Scientist: The binder covers a mostly helical patch of its target, a CXXX repeat peptide modification system protein from Bacillota.

The target sequence is MSNEKVGIVSEQEKDEILNLYERKTALQELFSSLPCLNNDIAEIELIYEKIVADLGKTTVKLEHWWSEKARKYTWKSSANGSWKIDFNTNEIFLIKVE

The starting design, a 68-residue minibinder, is MRRKYIEEYLEILKKFKSPEEAIEFFIKQYAAAKDEDKDELLEDLGYVARYARRRGYPPSLEVLLSLL

What does that surface offer?

Colleague: It has hydrophobic residues such as L30, L37 and I47 among charged ones such as E29, E43 and K50. The binder lays its second and third helices across them. All the structures and binding effects here come from computation, not measurement.

Scientist: What does mutating the binder with I27F/E43A do?

Colleague: That is expected to reduce affinity. In helix 2, binder I27 rests against target N39 and E43, while the binder's own E43, in helix 3, grazes target R23. The mutant has no reliable pose. Phenylalanine may be too bulky, but either mutation could be responsible.

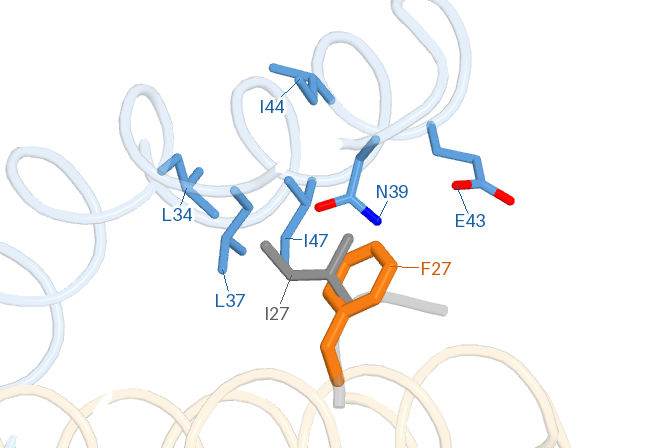
I27F, with the old side chain gray, the new one orange, and target residues including N39, E43 and I47 blue. Throughout, dashed lines are the polar contacts of just the one model drawn; the text counts only contacts that most of the models share.

Scientist: And R53K/L64M?

Colleague: This pair is predicted to boost binding and becomes the running best. Binder R53, in helix 3, forms a salt bridge with target E29, whereas lysine only brushes E29 and S32. Position 64, in helix 4, makes no lasting contact either way. These contacts don't explain the gain.

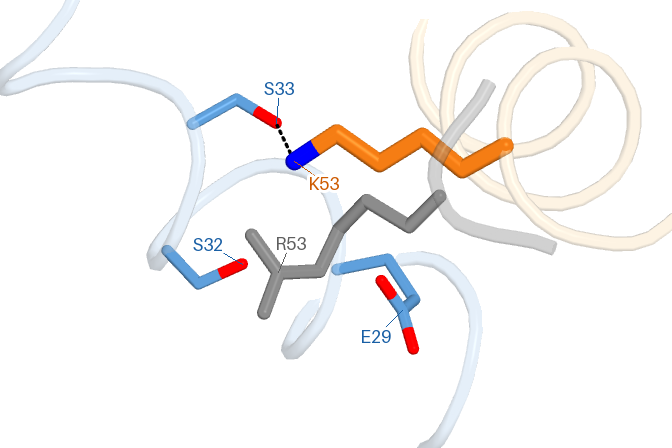
R53K beside target E29, S32 and S33.

Scientist: What about I23L in helix 2?

Colleague: Predicted binding is essentially unchanged, so I23 stays. Both side chains lie against target L37, which suggests that this hydrophobic contact accepts either shape.

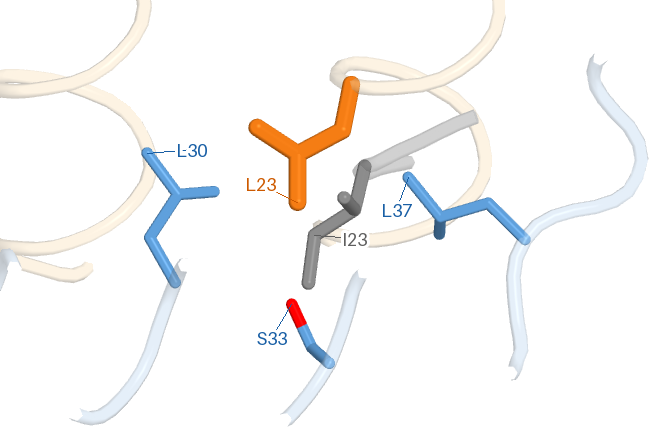
I23L with target L30, S33 and L37.

Scientist: How does Y30F/E43L fare?

Colleague: It is expected to enhance affinity, and both mutations are kept. In helix 2, binder F30 retains tyrosine's contacts with target L46, I47 and K50, so the hydroxyl seems dispensable. Binder L43 settles against target R23, which glutamate hardly reached. Leucine may suit the hydrocarbon stem of that arginine. Binder D39 also no longer sits near the like charge of target D54. Neither mutation can take sole credit.

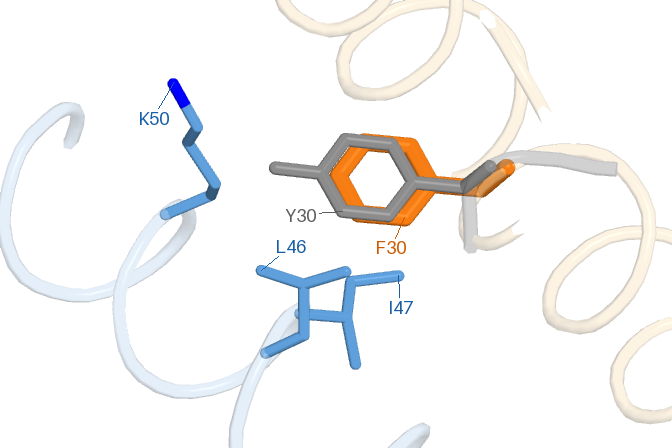
Y30F against target L46, I47 and K50.

Scientist: What happens with R3E/L43A?

Colleague: Binding is predicted to diminish sharply, and no dependable pose emerges. Binder R3, in the opening loop, has no stable target contact at this stage, while L43 leans on target R23. Alanine probably falls short of that arginine, though the charge reversal at position 3 could also matter.

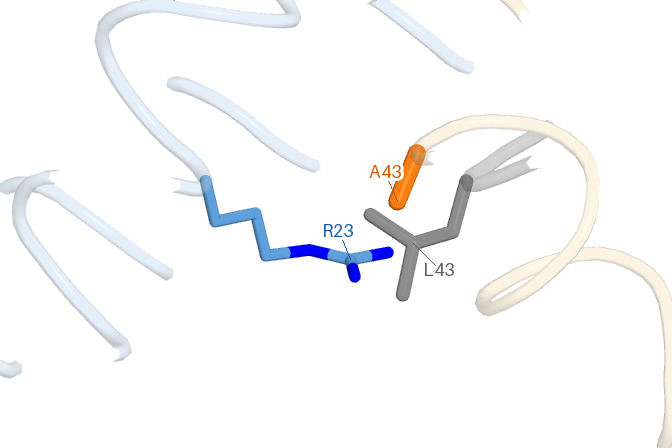
L43A next to target R23.

Scientist: And I23T/L45V?

Colleague: A large reduction in affinity is expected, again with an uncertain pose. Binder I23 covers target L37, and L45, in helix 3, covers target L30 and I47. Both replacements are smaller, and threonine adds polarity. Weaker hydrophobic packing is plausible, but the pair doesn't reveal which site is sensitive.

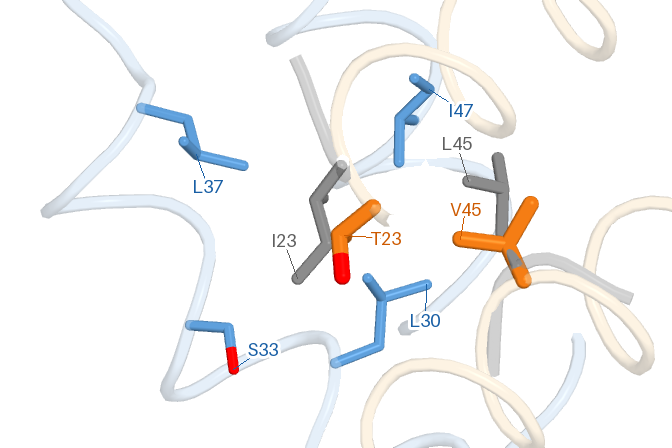
I23T and L45V with target L30, S33, L37 and I47.

Scientist: What does Y47N do in helix 3?

Colleague: It leaves predicted affinity about level and isn't adopted. Binder Y47 only skims target E22 and A26, and asparagine skims A26. In this pose the ring appears to have little to lose.

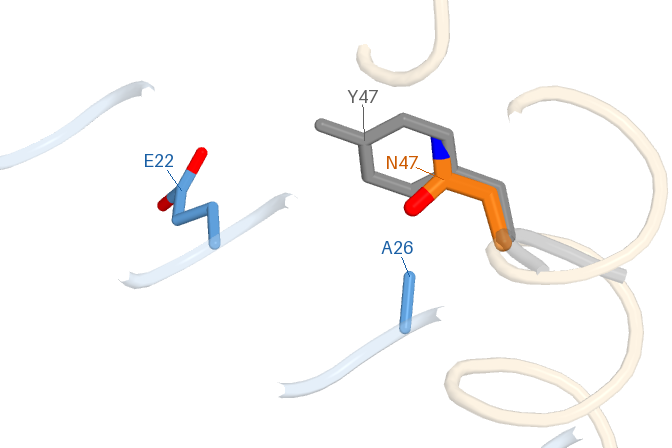
Y47N near target E22 and A26.

Scientist: How about Y5E/G46A?

Colleague: That mutant is predicted to boost binding and takes over as the running best. Binder position 5, in the opening loop, has no persistent contact before or after. In helix 3, G46 scarcely meets target A26 and L30, but alanine packs against both. Its methyl group may fill a small gap, and alanine generally favors helices more than glycine does. The pose also shifts, and the backbone of binder M1 gains a hydrogen bond to target R23. Y5E could still contribute indirectly.

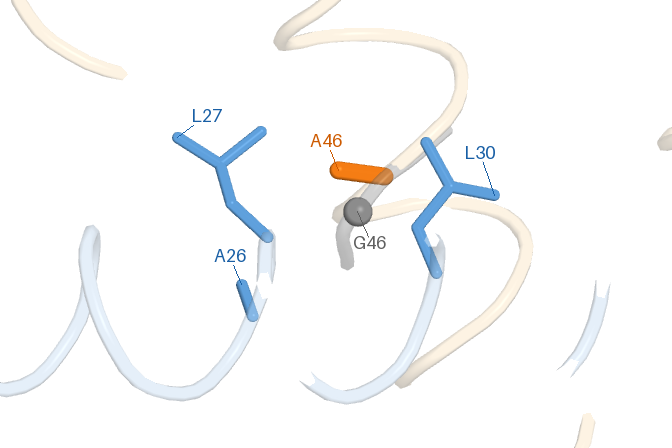
G46A facing target A26, L27 and L30.

Scientist: What does Y47N do on this background?

Colleague: Here it is expected to reduce affinity. Binder Y47 now rests on target A26 and hydrogen-bonds to the backbone of R23. Asparagine loses that bond and only grazes A26, and the pose moves. A mutation's cost evidently depends on what the old residue does in the current pose.

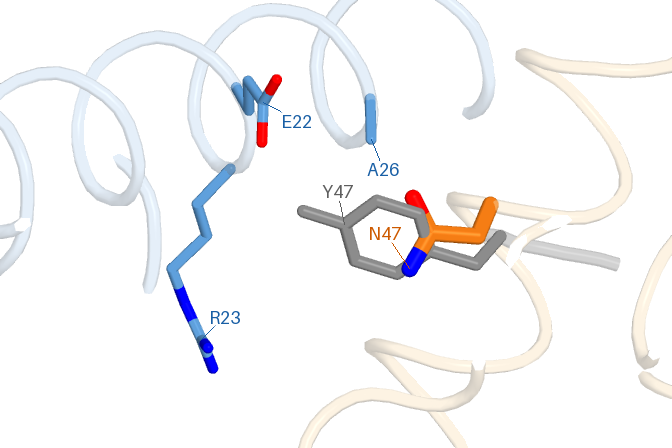
Y47N with target E22, R23 and A26.

Scientist: And if it comes as E24S/Y47N?

Colleague: The pair is also predicted to diminish binding. In helix 2, binder S24 hydrogen-bonds to target N39, as glutamate does, and adds a bond through its backbone. Binder N47 again lacks tyrosine's hold on target R23 and A26. Since Y47N alone has a predicted cost, it may account for this loss.

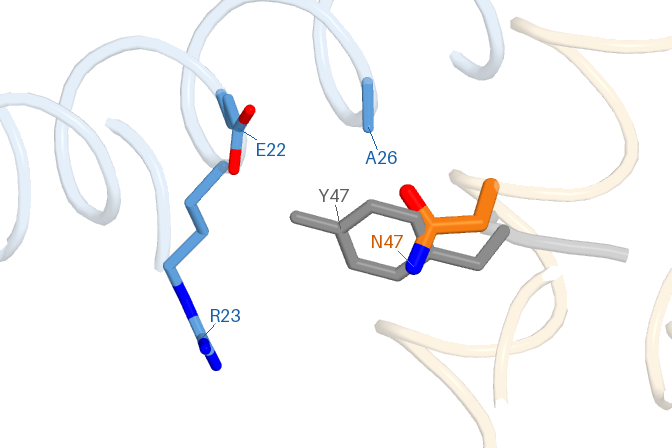
Y47N alongside target E22, R23 and A26.

Scientist: What is the outlook for A31P/L43F?

Colleague: Affinity is expected to fall steeply. Binder A31, in helix 2, sits against target E43, while proline gives that up and just brushes target L46. Binder F43 still meets target R23, but the pose shifts and the salt bridge that binder R3 now makes with target E22 disappears. Proline may distort the helix, or the larger ring may displace the binder.

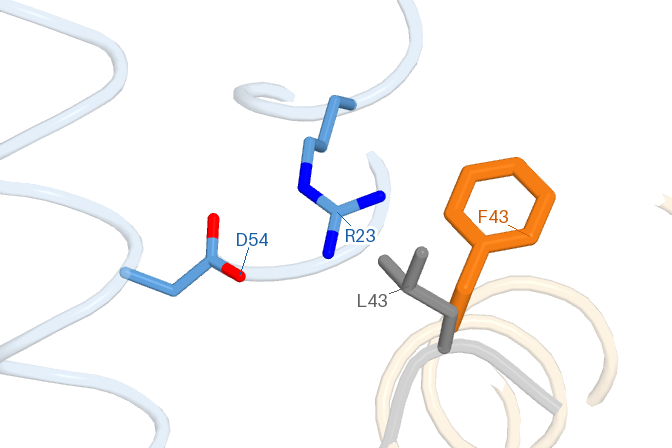
L43F with target R23 and D54.

Scientist: What about M1D, at the start of the chain?

Colleague: It is predicted to diminish binding. Binder M1 loses its backbone hydrogen bond to target R23, and aspartate finds no lasting contact. The pose changes, and binder R3 parts from target E22. Aspartate has the same backbone groups, so the effect is probably indirect, perhaps through its charge repositioning the loop.

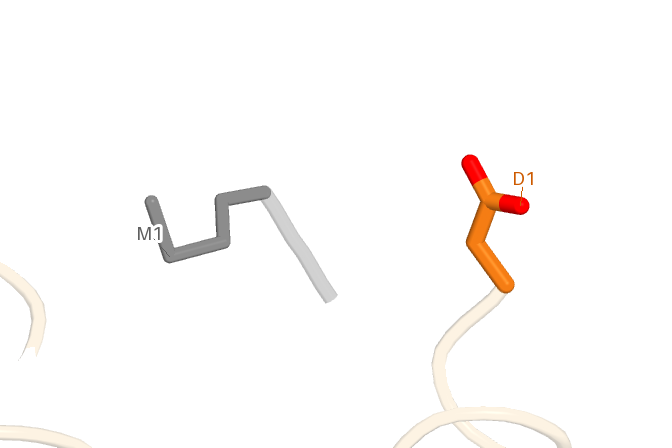
M1D, with the old binder laid onto the new pose and no target residue close enough to draw.

Scientist: And L45Y?

Colleague: This one is expected to reduce affinity greatly. Binder L45 touches both target L30 and I47, but tyrosine keeps only L30. The pose shifts, and binder M1 and R3 lose their links to target R23 and E22. The ring is probably too large for this space between the target's helices.

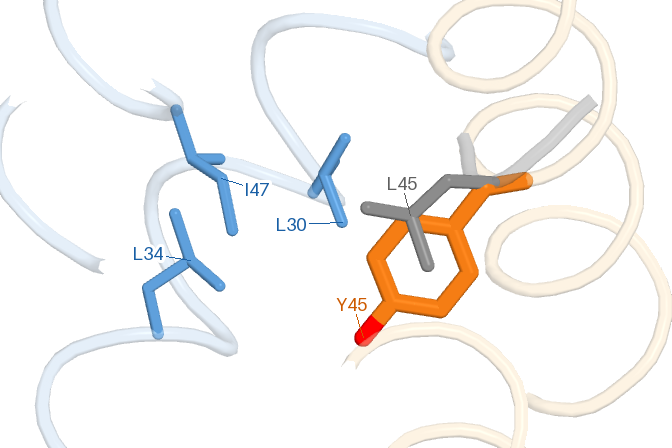
L45Y among target L30, L34 and I47.

Scientist: How does I27T/Y47I come out?

Colleague: Predicted binding diminishes markedly, with no trustworthy pose. Binder I27 lies against target N39 and I47, and threonine offers less hydrophobic surface. Isoleucine at binder position 47 has no hydroxyl to bond with the backbone of target R23. Both helices may lose their grip, though the two effects can't be separated.

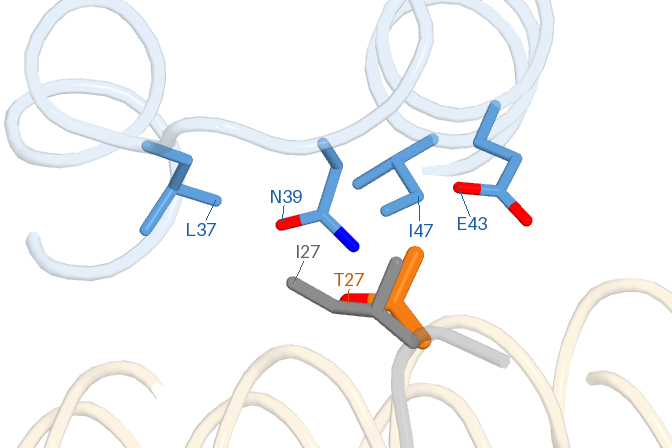
I27T near target L37, N39, E43 and I47.

Scientist: What does L65R do in helix 4?

Colleague: It is expected to enhance affinity, so it joins the running best. Binder L65 lightly touches target I85 and D86, and arginine has no regular contact. Elsewhere, binder R50 trades packing on target T25 for packing on E29. Arginine may suit a solvent-facing position, but the contacts offer no clear explanation.

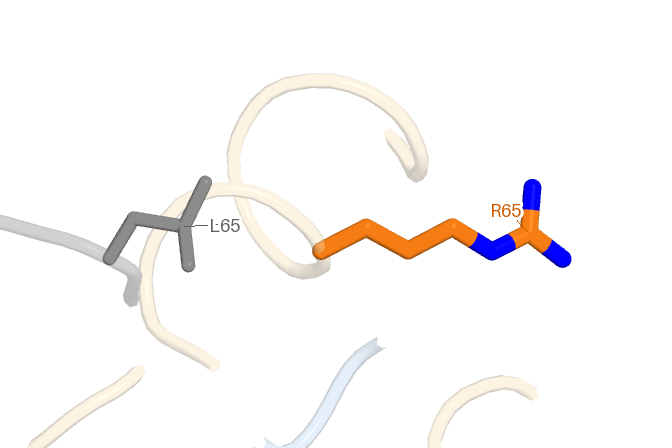
L65R, with the old binder laid onto the new pose and no target residue near enough to show.

Scientist: And F30M?

Colleague: The prediction is diminished binding. Methionine keeps the ring's contacts with target I47 and K50 but loses L46, and binder A46 comes away from target L30. A broad, rigid ring seems to cover this patch better than a flexible chain.

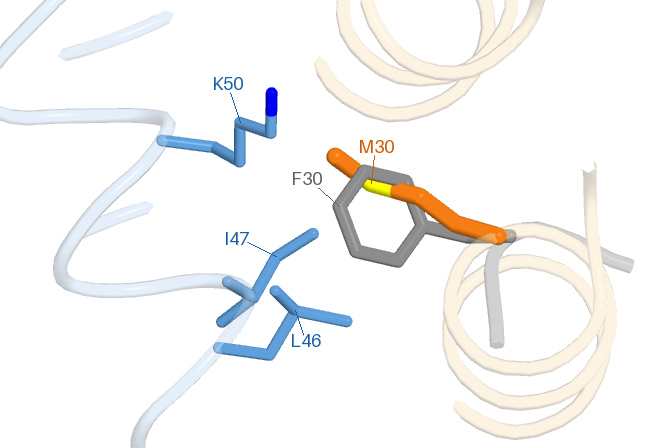
F30M beside target L46, I47 and K50.

Scientist: What about A31Y/R50K?

Colleague: Together they are expected to reduce affinity. Binder A31 only grazes target E43 at this point, whereas tyrosine packs against target E43 and I47 and hydrogen-bonds to the backbone of E43 and I44. However, binder I27 loses target N39 and E43. In helix 3, lysine keeps R50's contact with target A26 but drops its salt bridge to E29. The new contacts apparently don't repay those lost.

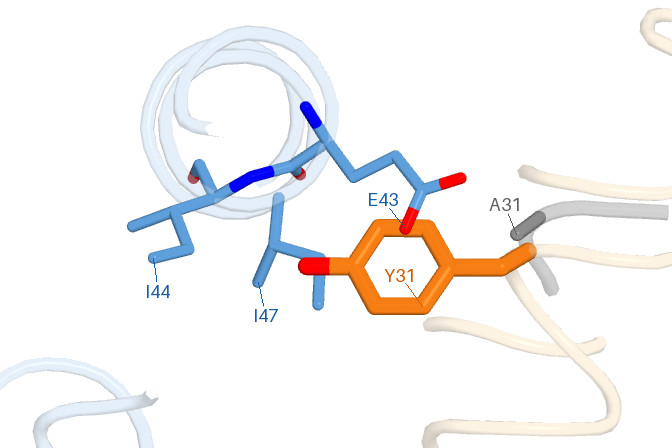
A31Y with target E43, I44 and I47.

Scientist: How does L45T fare?

Colleague: It is predicted to boost binding and is carried forward. Threonine retains leucine's contacts with target L30 and I47. Binder E20 and E24 gain packing on target L37, and E24 swaps a hydrogen bond with N39 for one with the backbone of N38. A compact side chain may let the binder settle differently. Valine is similar in size, so this hints that I23T drove the earlier loss with I23T/L45V, although the background differed.

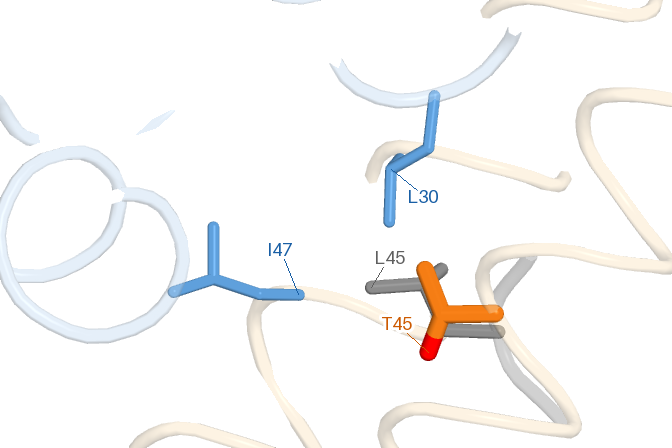
L45T against target L30 and I47.

Scientist: And K28P/D39E?

Colleague: Expected affinity hardly changes, so neither is kept. In helix 2, proline replaces binder K28's salt bridge to target E43 with simple packing. In helix 3, binder D39 pairs with target K50, while the longer glutamate pairs with R23 and approaches the like charge of D54. Binder I27 and A49 gain contacts as M1 and L68 lose theirs, so the changes may cancel.

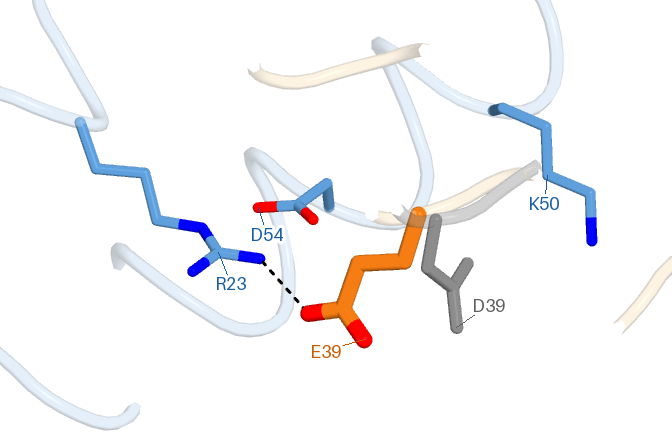
D39E among target R23, K50 and D54.

Scientist: Which design comes out best overall?

Colleague: The one carrying Y5E/Y30F/E43L/L45T/G46A/R53K/L64M/L65R. It is predicted to bind far better than the start, with a confidently modelled interface.

Its sequence is MRRKEIEEYLEILKKFKSPEEAIEFFIKQFAAAKDEDKDELLLDTAYVARYAKRRGYPPSLEVMRSLL

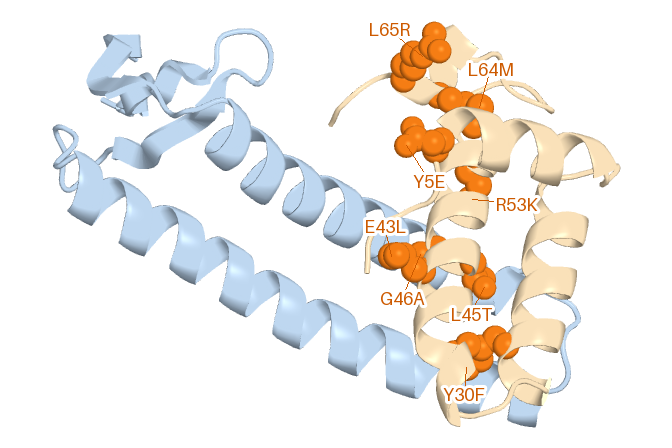
The final complex, with the target pale blue, the binder pale orange, and side chains that differ from the start as orange spheres.

Scientist: So what does this target want from a binder?

Colleague: The predictions favor a close-fitting, largely hydrophobic center. On binder helix 2, that means isoleucine or leucine at 23 for target L37, isoleucine at 27 by target N39, E43 and I47, and an aromatic ring at 30 across target L46, I47 and K50. On helix 3, L42 covers target L27 and I47, and L43 meets target R23. Compact threonine at 45 and alanine at 46 fit against target L30, while tyrosine at 47 reaches the backbone of target R23.

Around that center, the favored design has binder E24 hydrogen-bonding to the target's N38 and N39 loop, and R50 lying against target E29. Binder R3, K28 and D39 pair with target E22, E43 and K50, respectively, though the last two pairings appear replaceable.

The predictions argue against tyrosine at binder position 45, methionine at 30, aspartate at 1, and asparagine at 47 once tyrosine is engaged there. Alanine or phenylalanine at 43, threonine at 23, and replacements for I27 or A31 also warrant caution, though each fared poorly only alongside another mutation.